Point mutations in a minibinder designed against a DUF2087 domain-containing protein

The target is a DUF2087 domain-containing protein from Planctomycetota.

Target sequence: MAAGRDSVQIKRIRNEVLVALRTVYPAAMQADQIMRSLLPLFPTLEFDAFRRDLHYLLEKGYLLRVVSEHEADERLTAWRRRWFRLSVTGMEIADELITDPALSDS

Starting binder sequence: MSDYERAADEVLAEVRRRLGDAGAEQARRALYYFFYGEDDEEFSYDPSVFPDAATLHRILLAALALYKRRQNR

In silico complex, binder last:
């Protein structure tokens, strides 16, 4: 039986997404590149679960999707190939995580 | 020399200084996978050369940050 992820691990993954994007700010990262950067920390992470984490962060307003003017239809771009960067709110959250490492559980 | 090669070489010089040639080789393999890995490609490296998983994670992001800066000139 495939068990769901626990809430502590989900929070850690989401926080590490913000920290990763803060490291390269203001540049964007592709979704699959973000996940690959996290695999050393979360070796069992799979893209379908990770996509839900990205969607959550988008709904919170912490991420912005970056769409090229050359994309014919942004809805047709596979999730793995979509580009994301931090919003200003996301940057402020990420800065608090970096400044206070005690907020990150190991 | 490409922007990738310049960014990677800078990070790998520091990795070699701290973790030796073995660490630099595994970091080089991880960097290539991180930048150029394809959807179906399995990534393989020896994690024991790094003091912890966070070390490799930060190496990947440092290289990406340098690469992005070089592209912005």
């Amino acid at each position: 039986m495939a068990a769901g992820r626990d809430s502590v691990q989900i929070k850690r993954i989401r926080n590490e997404v913000l920290v990763a994007l803060r490291t390269v700010y203001p540049a964007a990262m592709q979704a699959d590149q973000i996940m690959r950067s996290l695999l050393p920390l979360f070796p069992t992470l799979e893209f379908d679960a990770f996509r839900r984490d990205l969607h959550y962060l988008l709904e919170k307003g912490y991420l912005l999707r970056v769409v090229s003017e050359h994309e014919a239809d942004e809805r047709l771009t596979a999730w793995r190939r979509r580009w994301f960067r931090l919003s200003v709110t996301g940057m402020e959250i990420a800065d608090e995580l970096i400044t206070d490492p005690a907020l990150s559980d190991s | 020399m490409s922007d990738y090669e310049r960014a990677a070489d800078e990070v790998l010089a520091e990795v070699r200084r701290r973790l030796g040639d073995a660490g630099a080789e595994q970091a080089r393999r991880a960097l290539y996978y991180f930048f150029y890995g394809e959807d179906d490609e399995e990534f393989s490296y020896d994690p024991s050369v790094f003091p912890d998983a966070a070390t490799l994670h930060r190496i990947l992001l440092a290289a990406l940050a340098l690469y992005k800066r070089r592209q912005n000139r």

All structures and binding effects described here are computed predictions, and none has been measured.

Y33F, in helix 2 of the binder, is predicted to stabilize the complex. The tyrosine packs against target R36. Phenylalanine keeps that contact, adds a backbone hydrogen bond to R36 and also reaches target L39. Removing the hydroxyl probably suits the ring to this nonpolar neighbor. The variant becomes the parent, meaning the best design so far and the one on which further mutations are made.

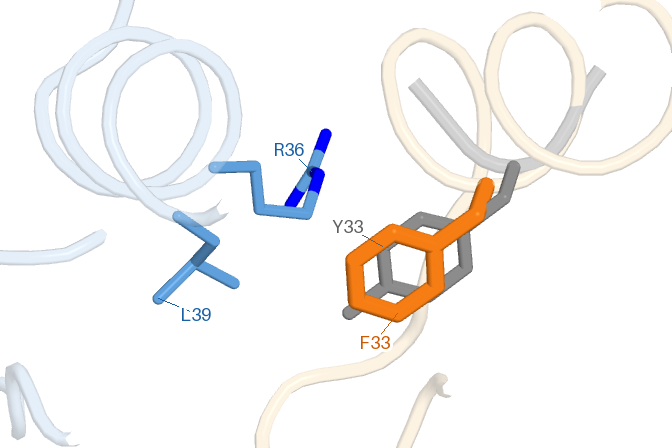
Y33F beside target R36 and L39, with the old side chain in gray, the new one in orange and target residues in blue. These views use one predicted model apiece and draw its polar contacts as dashes; only those that persist from model to model count as bonds in the text.

The L61F variant is expected to be a much weaker binder than the parent. In binder helix 3, leucine rests against target A20 and T23, whereas the phenylalanine variant cannot be placed reliably on the target. A rigid ring may be too bulky for this helix-to-helix contact, and L61 is retained.

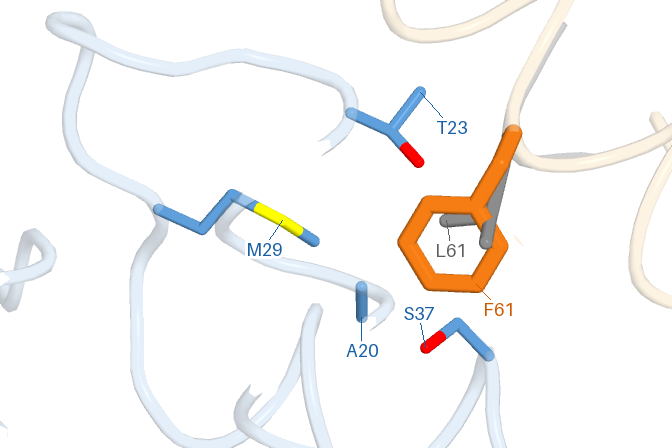
L61F with target A20, T23, M29 and S37.

For Y45I, the predicted effect is strongly negative. This binder loop tyrosine only grazes target P40, yet with isoleucine the binding arrangement becomes uncertain. So slight a contact does not explain the loss, although the ring might support the loop's own shape. Y45 stays.

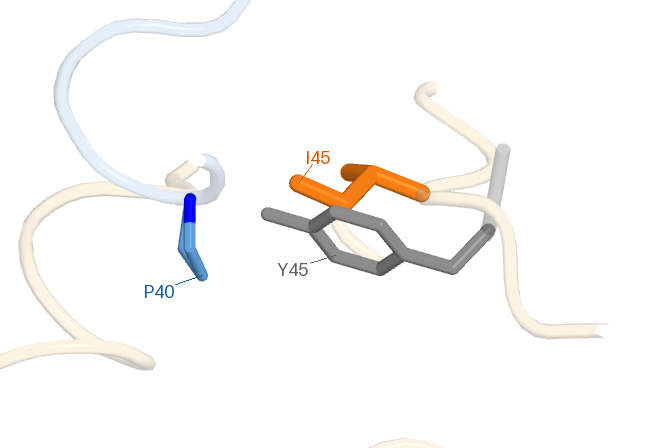
Y45I near target P40.

With Q26E, the modelled interface improves greatly. Neither glutamine nor glutamate at this helix 2 position makes a steady contact with the target, but elsewhere binder D40 gains a salt bridge to target R80. The benefit appears indirect, perhaps arising from electrostatics or a shift of the loop, and the contacts do not establish its cause. The new parent carries Y33F and Q26E.

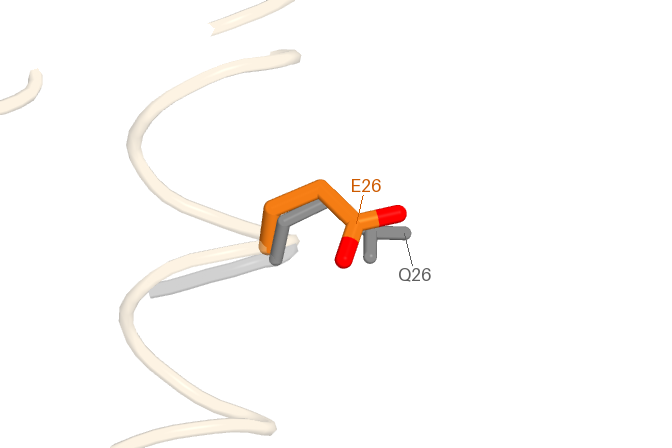
Q26E, with no target residue close enough to be drawn.

H57L is predicted to destabilize the complex severely. The helix 3 histidine donates a hydrogen bond to the backbone of target S37 and packs against S37 and L41. Leucine offers nonpolar bulk but no side-chain donor, which may be why no dependable pose emerges. The mutation is dropped.

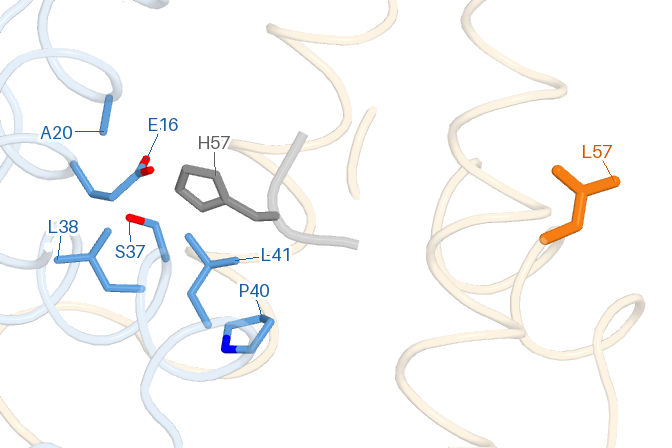
H57L laid onto the parent's pose, with target E16, A20, S37, L38, P40 and L41.

The modelled interface deteriorates sharply with L56I. Binder L56, also in helix 3, lies against target P40, and its replacement leaves the docking unresolved. Isoleucine is the same size but branches nearer the backbone, so shape or helix preference probably matters beyond hydrophobicity. The parent is unchanged.

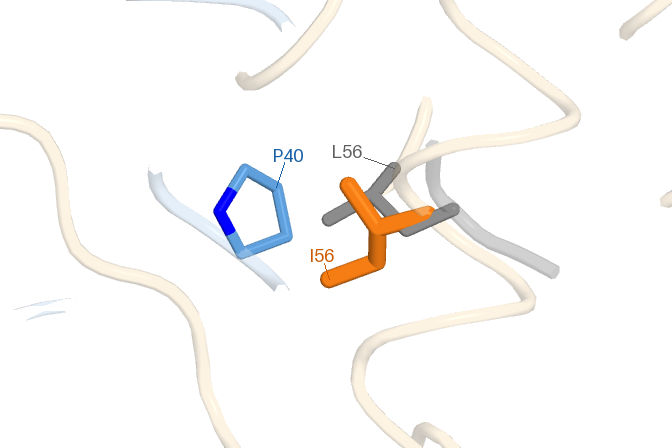
L56I next to target P40.

L56F is expected to give a far weaker binder. Exchanging the leucine on target P40 for an aromatic ring yields no well-defined complex. Rings often pack well on proline, but this result and L56I together suggest a space fitted closely to leucine, which is kept.

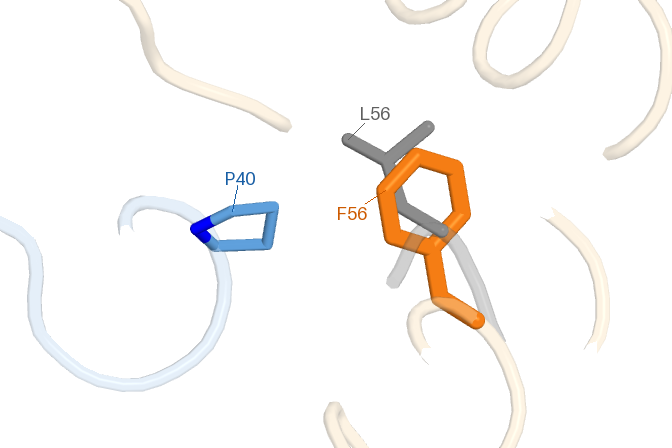
L56F next to target P40.

The predicted effect of D40W is strongly negative. In the parent, this binder loop aspartate forms the salt bridge to target R80 that appeared with Q26E. Tryptophan removes the charge and adds considerable bulk, and either change could account for the uncertain pose that results. D40 remains.

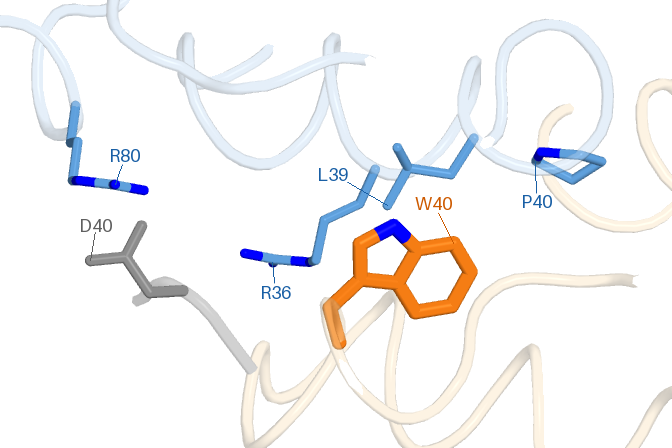
D40W laid onto the parent's pose, with target R36, L39, P40 and R80.

A53E is predicted to destabilize the complex. The helix 3 alanine packs against target P40 and L41, while glutamate touches only L41. Farther away, binder D39 loses a salt bridge to target R80. A long, charged side chain seems poorly suited to this nonpolar patch and may nudge the binder out of position, so alanine is retained.

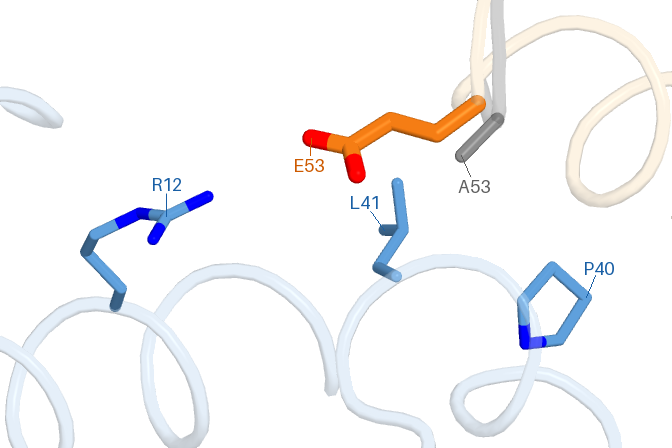
A53E with target R12, P40 and L41.

With H57M, the modelled interface deteriorates greatly. Methionine is flexible enough that it might follow target S37 and L41, but it cannot replace the histidine's hydrogen bond to the S37 backbone, and the variant finds no convincing placement. As with leucine, nonpolar packing alone appears insufficient, and H57 stays.

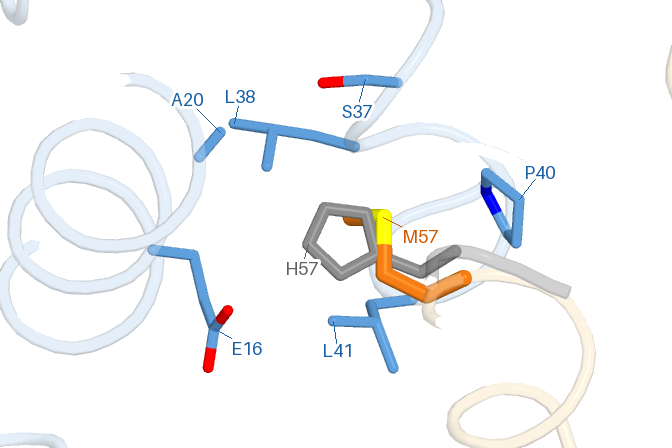
H57M with target E16, A20, S37, L38, P40 and L41.

The L60W variant is expected to be a much weaker binder. The helix 3 leucine only brushes target R36, S37 and P40, and with tryptophan the complex is no longer reliably modelled. Light contact evidently need not mean spare room, since the large indole may crowd either the target or the binder's own helices. The mutation is not kept.

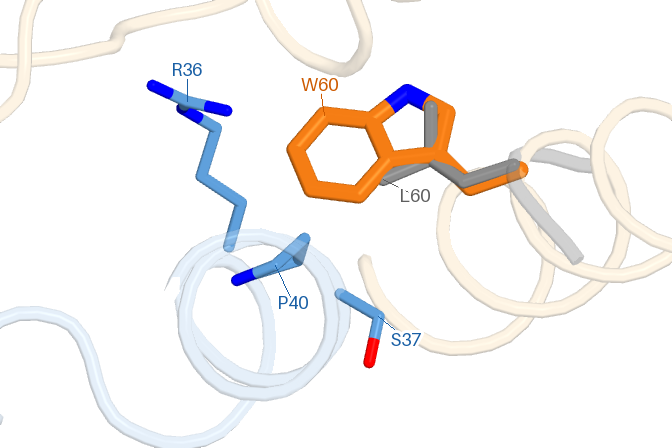
L60W with target R36, S37 and P40.

For H57E, the predicted effect is heavily negative. Glutamate is polar, but in its charged form it cannot donate the hydrogen bond that histidine gives to the backbone of target S37, and the pose becomes doubtful. Leucine, methionine and glutamate all lack both the donor and the flat ring, so either feature could be the important one. The parent keeps histidine.

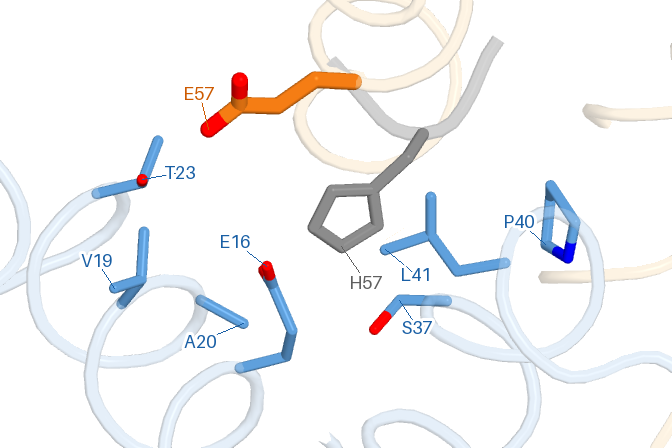
H57E laid onto the parent's pose, with target E16, V19, A20, T23, S37, P40 and L41.

L60R is predicted to destabilize the complex markedly. It replaces the leucine lying lightly against target R36, S37 and P40 with a long, positive side chain, and no trustworthy arrangement results. Repulsion from R36 could contribute, but neutral tryptophan also fares badly, so excess size is the simpler shared explanation. L60 is retained.

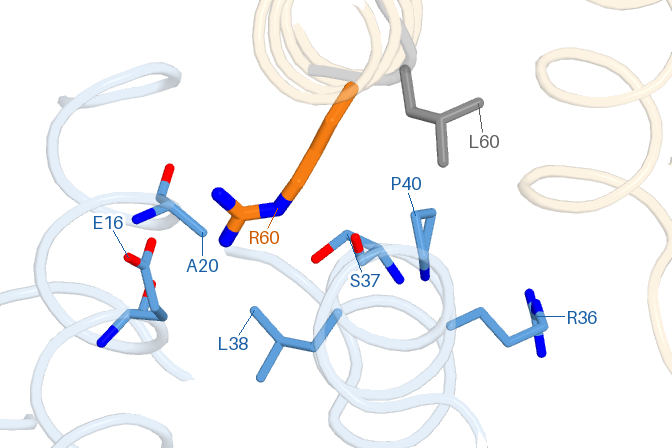
L60R laid onto the parent's pose, with target E16, A20, R36, S37, L38 and P40.

F35Q is expected to make a far weaker binder. The helix 2 phenylalanine makes only marginal contact with target Q33 and R36, yet glutamine leaves the binder without a settled position. Those contacts do not account for the change, and the ring may instead help hold the binder's fold together. F35 stays.

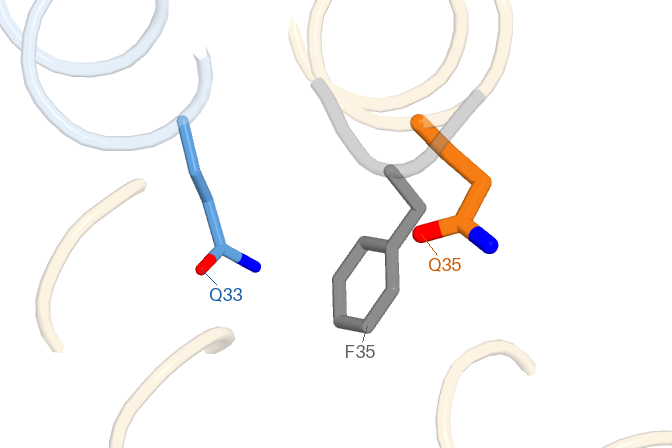
F35Q beside target Q33.

The modelled interface deteriorates substantially with F33L. Leucine preserves the backbone hydrogen bond to target R36 but loses the ring's packing against R36 and L39. Binder F43 now meets L39 and binder L61 meets target S37, while three other binder contacts disappear: F34 with target M29, A53 with P40, and the D40 salt bridge to R80. Since tyrosine also packs against R36, an aromatic ring here probably helps seat the binder. Phenylalanine is kept.

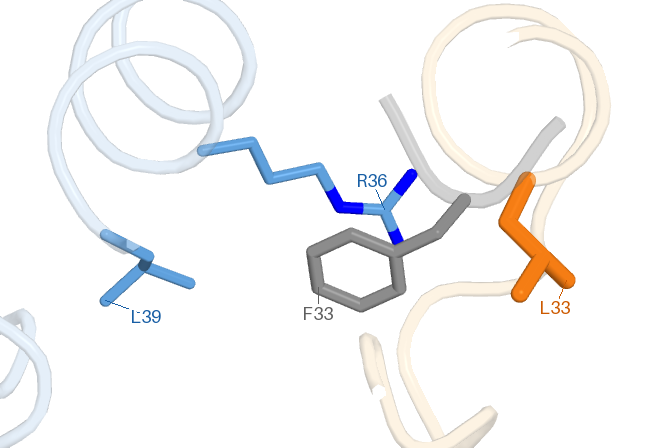
F33L with target R36 and L39.

The predicted effect of K68D is strongly negative. In the parent, this helix 3 lysine packs against target A27 and hydrogen bonds to the backbone of A28. Aspartate barely reaches target V24 and A27, and binder D39 loses its salt bridge to target R80. Lysine's length and donor group seem to be what this target loop needs, and K68 remains.

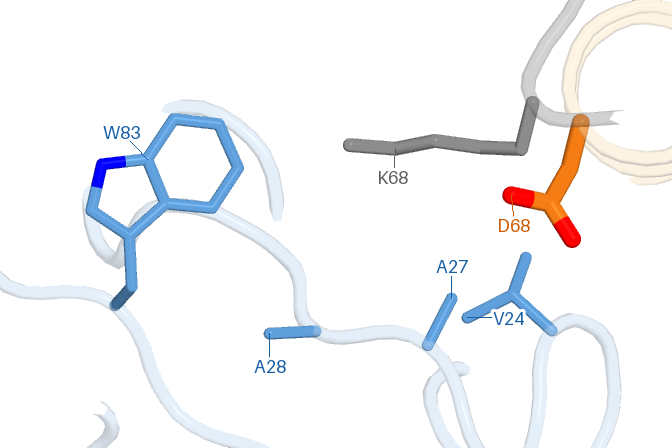
K68D with target V24, A27, A28 and W83.

L64M is predicted to stabilize the complex. The helix 3 leucine packs against target V24, M29 and Q33. Methionine keeps V24 and M29 but gives up Q33, which gains a backbone hydrogen bond with binder F35. The unbranched, flexible side chain may fit this hydrophobic patch while letting helix 2 settle against the target. L64M joins Y33F and Q26E in the parent.

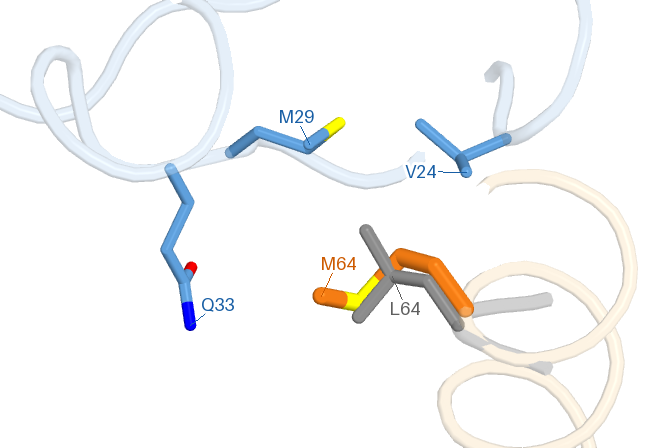
L64M with target V24, M29 and Q33.

F34T leaves predicted binding about the same. The helix 2 phenylalanine covers target M29, Q33, R36 and S37, whereas threonine packs only against R36 and S37, and both make a backbone hydrogen bond to R36. New contacts from binder H57, L60 and M64, to target L38, S37 and Q33 respectively, may compensate for the missing ring. With no clear gain, the parent keeps F34.

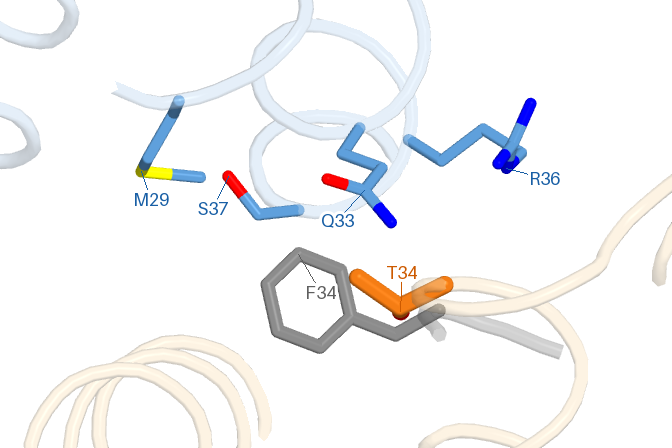
F34T with target M29, Q33, R36 and S37.

With R73E, the modelled interface is essentially unchanged. Neither residue at the binder's C-terminus contacts the target steadily, consistent with a neutral result. Making the binder more negative is therefore not enough by itself to reproduce the effect of Q26E. The mutation is not carried forward.

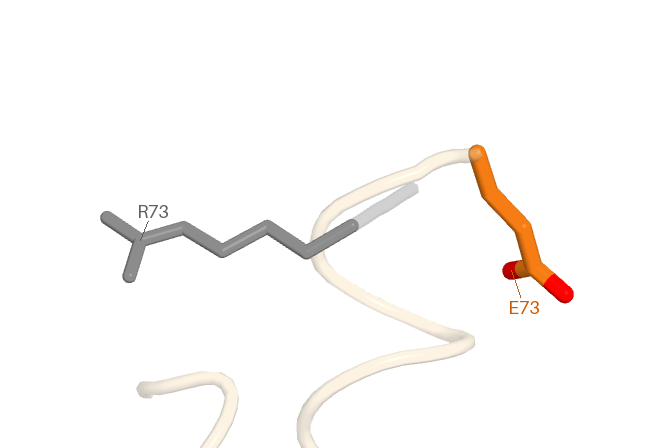
R73E, with the parent laid onto the variant's pose and no target residue close enough to be drawn.

The best design combines Y33F, Q26E and L64M. It has a confidently modelled interface and is expected to be a much stronger binder than the starting design.

Final binder sequence: MSDYERAADEVLAEVRRRLGDAGAEEARRALYFFFYGEDDEEFSYDPSVFPDAATLHRILLAAMALYKRRQNR

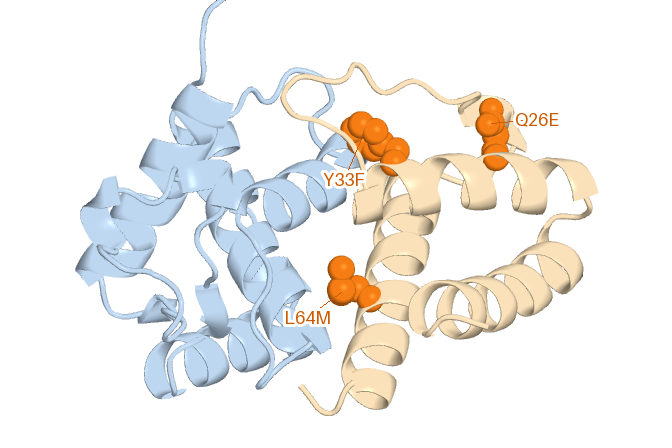
The whole final complex, with the target in pale blue, the binder in pale orange and side chains that differ from the start as orange spheres.

The predictions favor a binder whose helix 3 fits the target closely with small or medium nonpolar side chains: A53, L56 and L60 around target P40, L61 on A20 and T23, and a flexible M64 on V24 and M29. Two hydrogen-bond donors complement this packing, binder H57 to the backbone of target S37 and binder K68 to that of A28. In helix 2, position 33 does best with phenylalanine against target R36 and L39, while position 34 accepts threonine as well as phenylalanine, perhaps because its hydrogen bond uses the backbone. The binder loop favors acidic residues, with D39 pairing with target R80 and R81 and D40 with R80. Glutamate is preferred at binder position 26, despite making no steady contact.

The same predictions argue against larger side chains at binder positions 56, 60 and 61, isoleucine at 56, acidic residues at 53, 57 and 68, and nonpolar replacements for H57 or D40. They also favor keeping binder F35 and Y45, whose replacement is costly even though their rings make little contact with the target.